Interviewer: What surface of the target does this binder cover?

Designer: It is a patch of ACL146Cp, from Saccharomycetales, where helices meet short strands and loops, with hydrophobic side chains lying among charged ones. The binder is a nanobody. Every structure and outcome here is computed, and none comes from a binding measurement.

Interviewer: The target sequence is: MSAEQVATKYTQLQGELEELVVTRQKLETQLQENKIVNEELQALQPETQVYKLTGGVLLPVEQEEAEGNVSKRLEFIEGEIRRCEQNIKQKQEEMEGARAALVKLRG

The starting nanobody, numbered sequentially rather than by an antibody scheme, is: EVQLVESGGGLVQPGRSLTLSCAASGFTVSNYKMGWYRQAPGKQRELVAAIEGSSIKYADSVKGRFTISRDNAKNSIYLQMNSLRPEDTALYYCAAGPRNSEFVAYWGQGTQVTVSS

Modelled complex:
């Protein structure tokens, strides 16, 4: 593989890494927003009637169901973050490999 | 300890304007999704307008006529209702729920708006 081909691959990897970092930041923001929702639902008195906005109208929902829905959402987002972090790590390793290859080809 | 108190309802002729006010206590309005909801006789309670952070949402039926606003210093929200129609007749509620969520948990007592000739 020529030095030009390795340098092009490095640039491509860098763009892919940047996209993953942006994606992780968006997921982290969603995680924090849903943690706040979870905390507010858990702070409600047991007799508080919670409503869910569906299609422009409000429908009553059991407090435990609302908490369960948010909890499942948190688990999903956490899983997506972990997968994204694994992809970031792999991309960083590929970039280090490409950088090392460039050094070797030039010197 | 959480309270939402609406005011400003009344009887008005079609085409006129009203401003609804909602004073909140026991929490800070800027930390919540705040909104106006309405319920006409025989209908389910429906969204009119909501505000959270810098984001505002309106029901299609009121876009261009109603404006929601928030005054953090007074811990209050408002609904400016222009070009009122008989179909806007309802009990209007101020409400609060967690930000970035579909849930609503705290309600005021409601203020009646009647639009009639």
């Amino acid at each position: 593989m020529s030095a030009e081909q390795v340098a092009t691959k490095y640039t491509q990897l860098q763009g892919e890494l940047e996209e993953l970092v942006v994606t992780r930041q968006k997921l982290e923001t969603q995680l924090q927003e849903n943690k706040i929702v979870n905390e507010e639902l858990q702070a409600l008195q047991p007799e508080t009637q919670v409503y869910k906005l569906t299609g422009g109208v409000l429908l009553p929902v059991e407090q435990e169901e609302a908490e369960g829905n948010v909890s499942k959402r948190l688990e999903f987002i956490e899983g997506e973050i972990r997968r994204c972090e694994q992809n970031i790590k792999q991309k960083q390793e590929e970039m280090e490999g490409a950088r090392a290859a460039l050094v070797k080809l030039r010197g | 300890e959480v309270q939402l108190v609406e005011s400003g309802g009344g009887l008005v002729q079609p085409g006129r304007s009203l401003t609804l006010s909602c004073a909140a206590s026991g929490f800070t309005v800027s930390n919540y999704k705040m909104g106006w909801y309405r319920q006409a006789p025989g209908k389910q309670r429906e969204l009119v307008a909501a505000i959270e952070g810098s984001s505002i949402k309106y029901a299609d039926s009121v876009k261009g006529r109603f404006t929601i606003s928030r005054d953090n210093a007074k811990n209050s929200i408002y609904l400016q209702m222009n070009s009122l129609r008989p179909e806007d007749t309802a009990l209007y509620y101020c409400a609060a729920g967690p930000r970035n969520s579909e849930f609503v948990a705290y309600w005021g007592q409601g203020t009646q708006v009647t639009v009639s000739s």

Each mutant is compared with the template, meaning the best design so far. Would you expect Phe103Arg, in the binder's CDR3 loop, to help it engage the target?

Designer: The starting design has no reliably predicted position on the target, so I cannot say what Phe103 touches. The swap should hinder engagement. The mutant's placement is uncertain too, though trading an aromatic ring for a positive charge may cost hydrophobic packing.

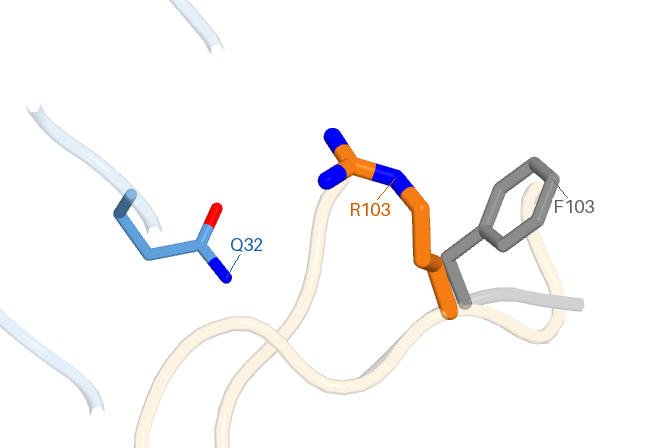
Phe103Arg near target Gln32, with the old binder laid onto the new pose, the old side chain in gray, the new one in orange and the target in blue. In every panel, a dashed line is a polar contact in that particular model; some don't hold up in repeat predictions, and the text doesn't count them.

Interviewer: Does Phe103Val weaken or strengthen the modelled association?

Designer: It is predicted to weaken it. There are no dependable contacts to consult, but valine is still hydrophobic, which suggests that the ring's size or shape matters.

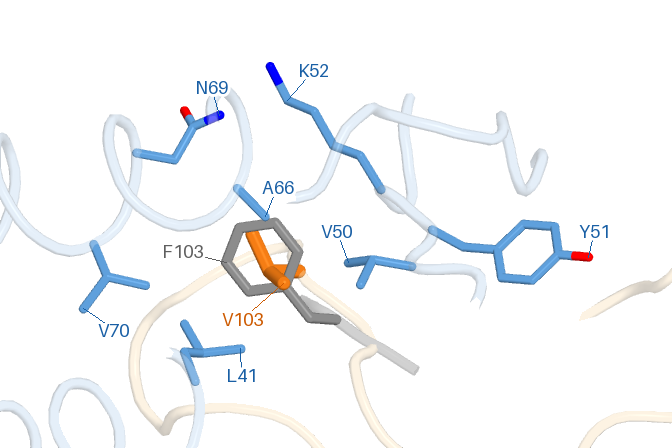
Phe103Val among target Leu41, Val50, Tyr51, Lys52, Ala66, Asn69 and Val70.

Interviewer: Is Phe103Ser expected to bind the target worse?

Designer: Yes, worse, according to the prediction. Small, polar serine offers neither bulk nor a greasy surface, a plausible cost, although the mutant cannot be placed with confidence.

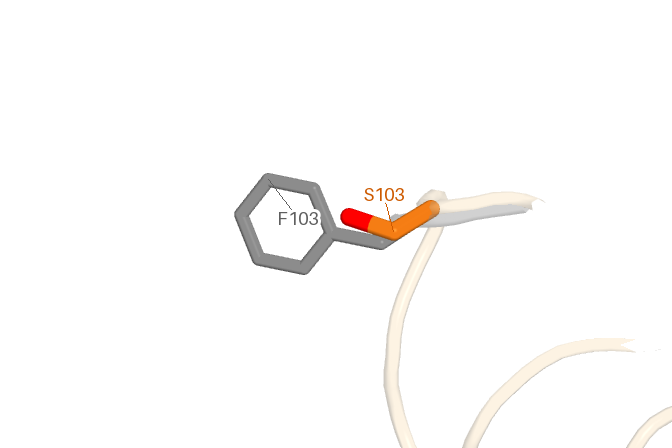
Phe103Ser, with the old binder laid onto the new pose and no target residue near enough to draw.

Interviewer: How does Ser101Phe, also in CDR3, compare with the template?

Designer: Ser101 has no known partners, and the mutant probably underperforms the template. A large ring may be hard to fit at this point in the loop, but no trustworthy pose shows that.

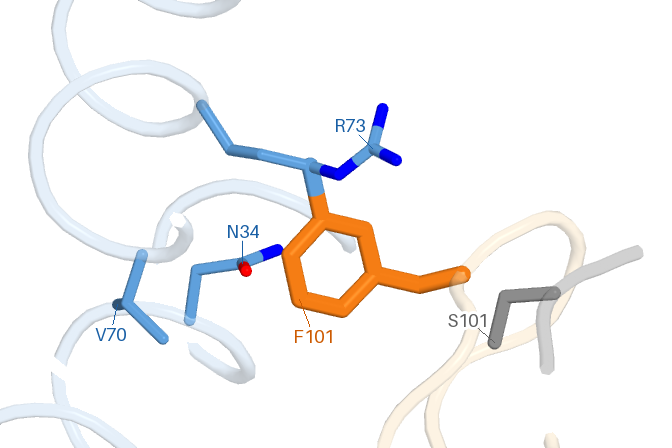
Ser101Phe near target Asn34, Val70 and Arg73, with the old binder laid onto the new pose.

Interviewer: Would you expect Asn100Gly, one position earlier, to help?

Designer: No, predicted engagement seems unaffected, so the template stays. Glycine removes the amide side chain and loosens the backbone, and the binder's position is unresolved either way.

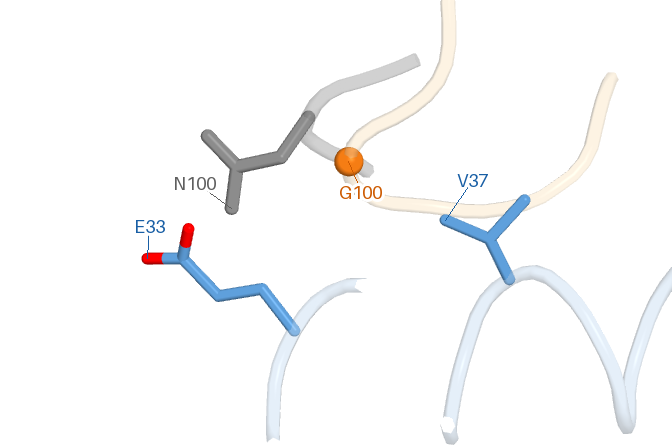
Asn100Gly beside target Glu33 and Val37.

Interviewer: Does Val104Asn, further along CDR3, strengthen or weaken the predicted association?

Designer: It weakens the modelled association. Neither residue has contacts I can trust. Asparagine is polar and less inclined than valine to adopt an extended strand shape, and either difference could matter.

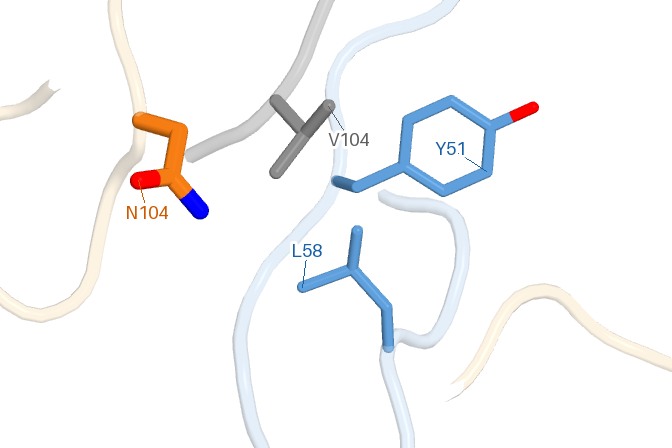
Val104Asn beside target Tyr51 and Leu58.

Interviewer: Glu102Arg reverses a charge in CDR3. Is it predicted to bind worse?

Designer: Yes, it is expected to bind worse. The position may prefer a negative charge, though with both poses in doubt that inference rests on chemistry alone.

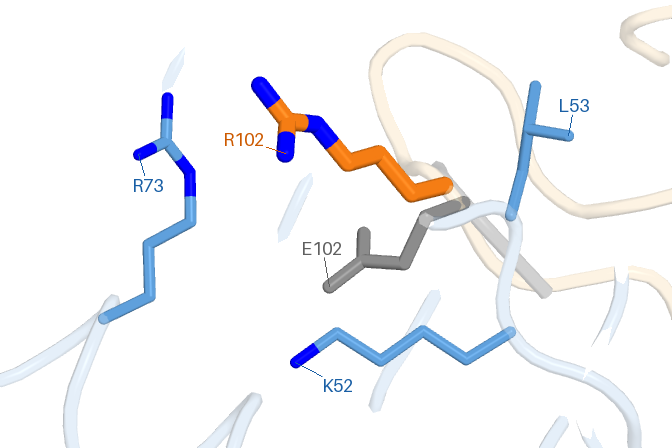
Glu102Arg with target Lys52, Leu53 and Arg73.

Interviewer: How do you rate Ser101Ile against the template?

Designer: It probably falls short, and its placement remains unclear. Isoleucine and phenylalanine both lose to serine, so this position may suit a small or polar residue.

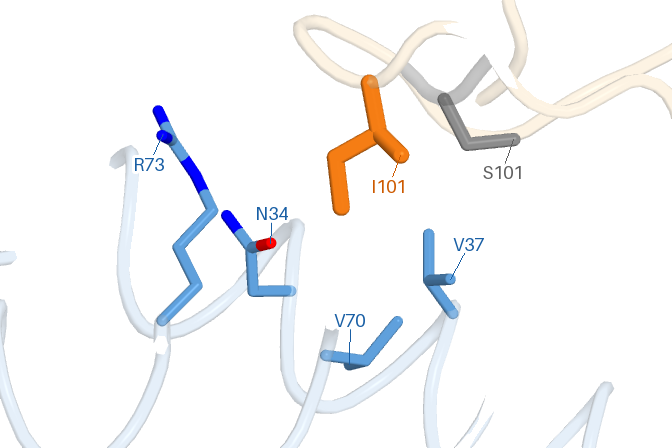
Ser101Ile with target Asn34, Val37, Val70 and Arg73.

Interviewer: Would you expect Phe103Thr to help the binder engage?

Designer: No, it should hinder engagement. Contacts offer no explanation, but threonine is shaped much like valine and may likewise be too small to stand in for a ring.

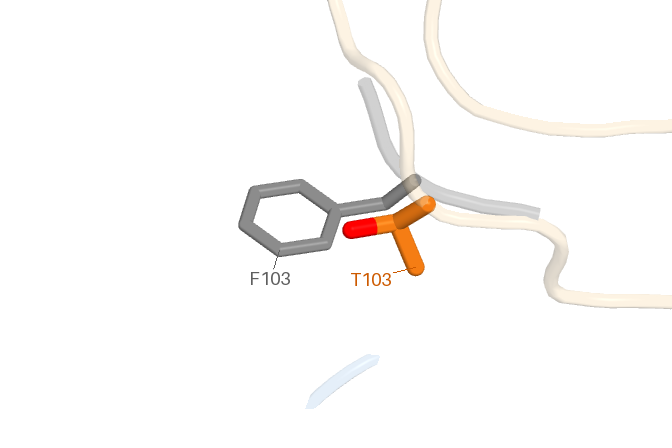
Phe103Thr, with the old binder laid onto the new pose and no target residue within drawing range.

Interviewer: Does Phe103Asp weaken or strengthen the computed association?

Designer: It weakens it in the prediction, again without a settled pose. Both charges now fare worse than phenylalanine, so the common problem is plausibly the missing ring.

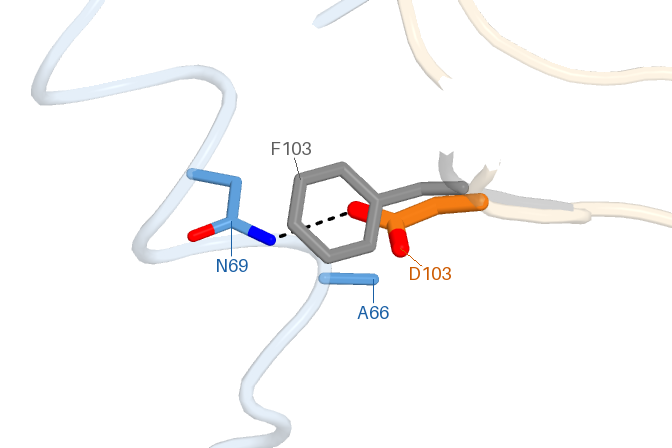
Phe103Asp near target Ala66 and Asn69, with the old binder laid onto the new pose.

Interviewer: Is Val104Ile predicted to bind worse?

Designer: No, it is expected to bind about equally, and valine stays. The pose is still uncertain. Isoleucine shares valine's branched, hydrophobic character, which may be why it is tolerated where asparagine is not.

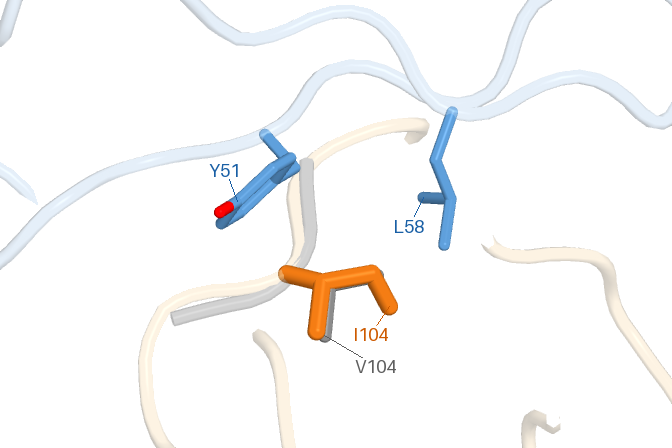
Val104Ile beside target Tyr51 and Leu58.

Interviewer: How does Glu102Tyr measure up to the template?

Designer: It probably underperforms. Like arginine, tyrosine removes the negative charge and adds bulk, and without reliable contacts I cannot separate those effects.

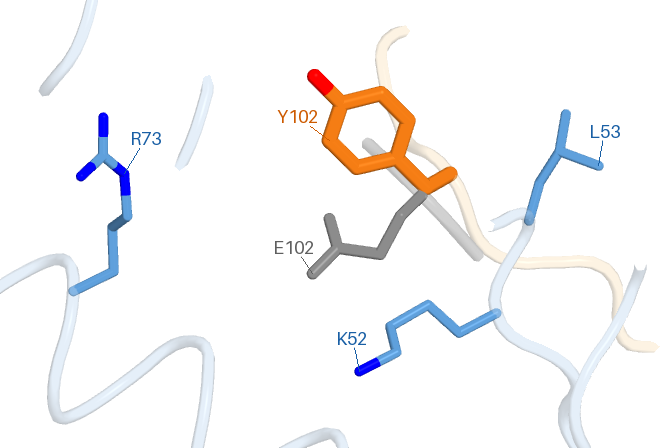
Glu102Tyr with target Lys52, Leu53 and Arg73.

Interviewer: Would you expect Tyr32Phe, in the binder's CDR1, to help?

Designer: What Tyr32 touches is unknown, and computed engagement seems unaffected. The swap removes only a hydroxyl, which apparently contributes little. The binder is still not firmly placed, and the starting design remains the template.

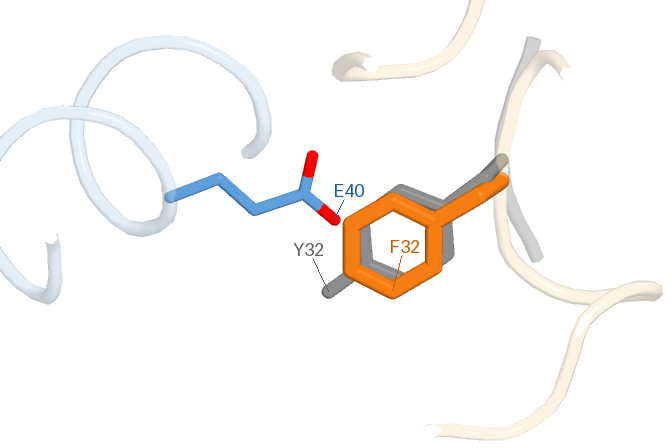
Tyr32Phe beside target Glu40.

Interviewer: Does Tyr32His weaken or strengthen the modelled association?

Designer: It is predicted to strengthen it, and this mutant becomes the template. The binder now has a credible pose, in which His32 rests against target Glu40 and hydrogen bonds to it. Histidine's smaller ring carries its own donor nitrogen, which may meet the carboxylate at a distance that tyrosine's hydroxyl cannot match. Phenylalanine's ring has no such donor.

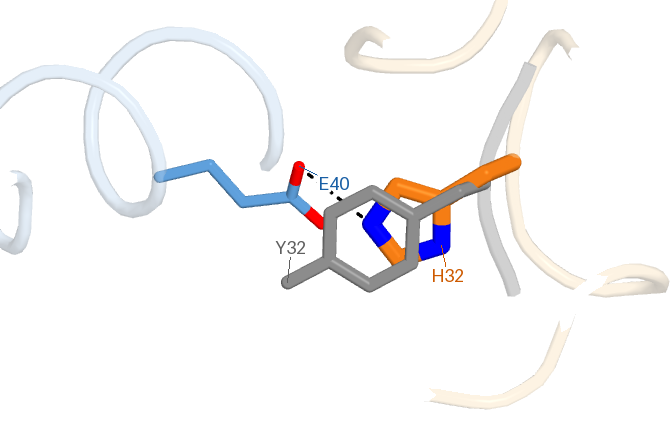
Tyr32His beside target Glu40.

Interviewer: With His32 in place, is Glu102Tyr expected to bind worse?

Designer: In this template, Glu102 lies against target Lys52, forms a salt bridge with target Arg73, and makes a backbone-to-backbone hydrogen bond with target Leu53. Yes, predicted binding is worse, and the pose becomes unreliable. Tyrosine could in principle keep the backbone bond, so the likelier loss is the negative charge beside those basic side chains.

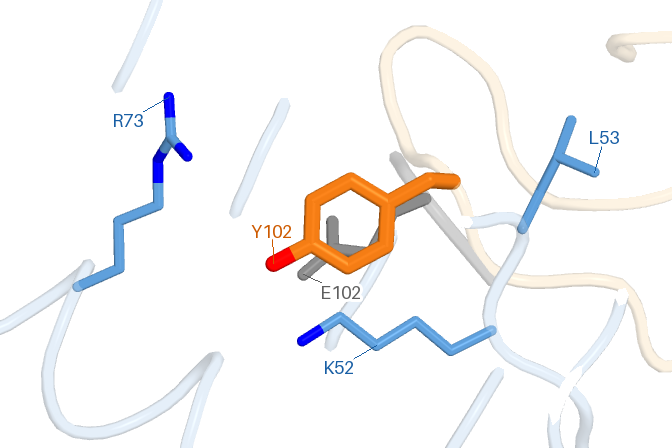
Glu102Tyr in the His32 template, with target Lys52, Leu53 and Arg73.

Interviewer: How does Asn100Gly compare when made on this template?

Designer: Asn100 touches target Glu33 and hydrogen bonds to it. The mutant probably matches the template, so it is not carried forward. Glycine keeps no lasting contact with the target, which suggests that the bond adds little overall, perhaps because water can satisfy both partners just as well.

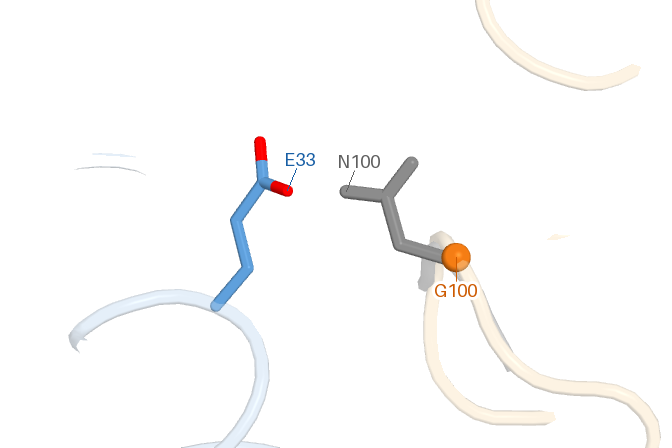
Asn100Gly in the His32 template, beside target Glu33.

Interviewer: Would you expect Phe103Val to help in this setting?

Designer: Phe103 nestles among target Leu41, Val50, Lys52, Val61, Ala66 and Val70. No, the swap should hinder engagement severely. The mutant has no dependable pose. That largely hydrophobic pocket lies between the helices and strands, and valine is probably too short to fill it.

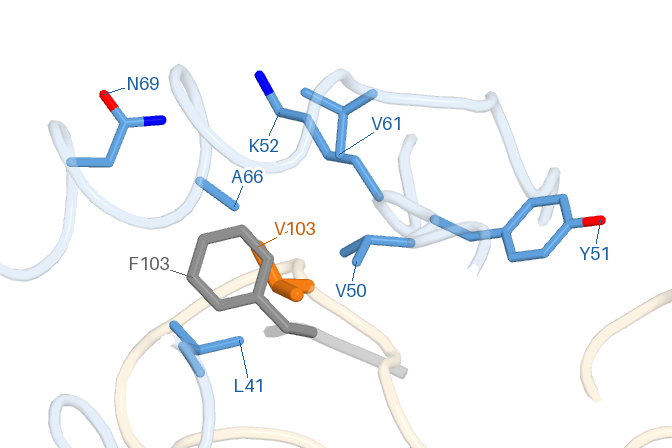
Phe103Val in the His32 template, among target Leu41, Val50, Tyr51, Lys52, Val61, Ala66 and Asn69.

Interviewer: Does Phe103Tyr weaken or strengthen the predicted association?

Designer: Phenylalanine occupies that same pocket through packing alone. The swap strengthens the modelled association, making Tyr32His/Phe103Tyr the template. Tyr103 keeps the ring's packing partners and adds a hydrogen bond to target Asn69. It is the only replacement tried here that stays aromatic, so it likely gains by adding a polar contact while still filling the pocket.

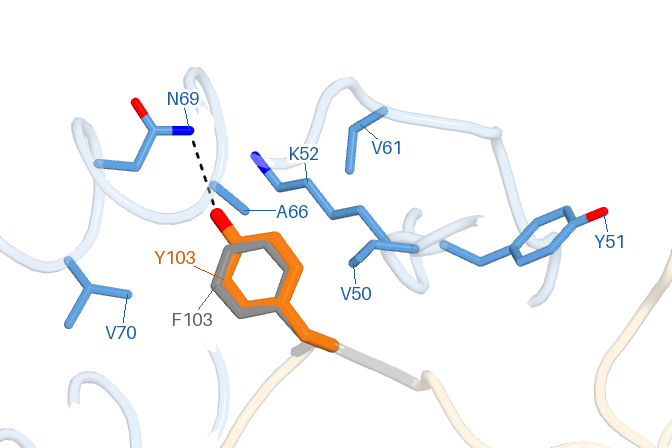
Phe103Tyr among target Val50, Tyr51, Lys52, Val61, Ala66, Asn69 and Val70.

Interviewer: Is Ala105Leu, in CDR3, expected to bind worse?

Designer: Ala105 touches only target Leu44. No, the mutant is predicted to bind far better, and it becomes the template. Leu105 reaches target Glu40, Leu41 and Val50 as well as Leu44. Nearby, binder Tyr106 gains a hydrogen bond to target Glu40, while binder Tyr103 loses contact with target Leu41. Leucine probably covers hydrophobic surface that alanine's methyl group leaves open, and the neighboring bond may contribute too.

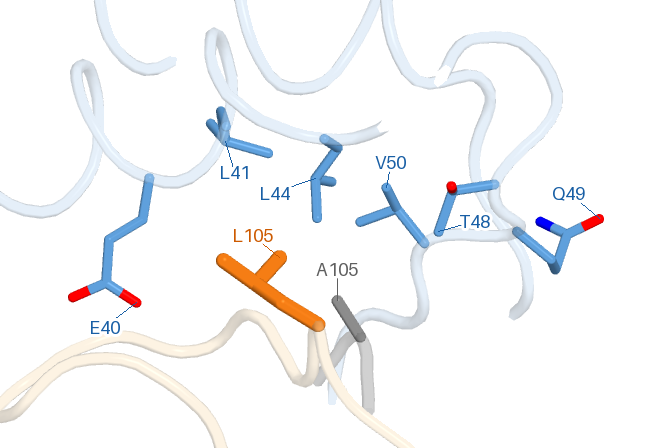
Ala105Leu with target Glu40, Leu41, Leu44, Thr48, Gln49 and Val50.

Interviewer: Which design comes out best overall?

Designer: Tyr32His/Phe103Tyr/Ala105Leu is predicted to be far better than the start, with moderate confidence in its interface. Its sequence is: EVQLVESGGGLVQPGRSLTLSCAASGFTVSNHKMGWYRQAPGKQRELVAAIEGSSIKYADSVKGRFTISRDNAKNSIYLQMNSLRPEDTALYYCAAGPRNSEYVLYWGQGTQVTVSS

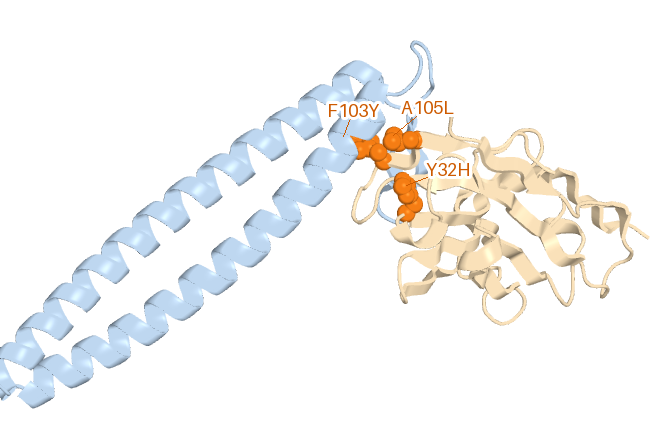
The whole final complex, with the target in pale blue, the binder in pale orange and the Tyr32His/Phe103Tyr/Ala105Leu side chains as orange spheres.

Interviewer: What does this target want from a binder?

Designer: The predictions favor a CDR3 that pairs with a target strand while filling the hydrophobic surface beside it. Binder Glu102 and Val104 make backbone hydrogen bonds with target Leu53 and Tyr51, respectively. Between them, position 103 favors an aromatic ring, best of all tyrosine, which also bonds to target Asn69. Position 105 favors leucine over alanine against target Leu41, Leu44 and Val50.

Around that core, the favored polar pairings are an acid at binder 102 facing target Arg73, and histidine at binder 32 facing target Glu40, which binder Tyr106 also bonds to. Binder Pro98 lies against target Val37 and Glu40, and the framework residues Tyr37, Arg45 and Trp107 gather around target Leu58, though no swap tests these residues or Tyr106.

The predictions argue against small or charged residues at binder 103, arginine or tyrosine at 102, bulky hydrophobic residues at 101, and asparagine at 104, where either valine or isoleucine serves. Position 100 appears more forgiving, since it can lose its side chain with little predicted effect.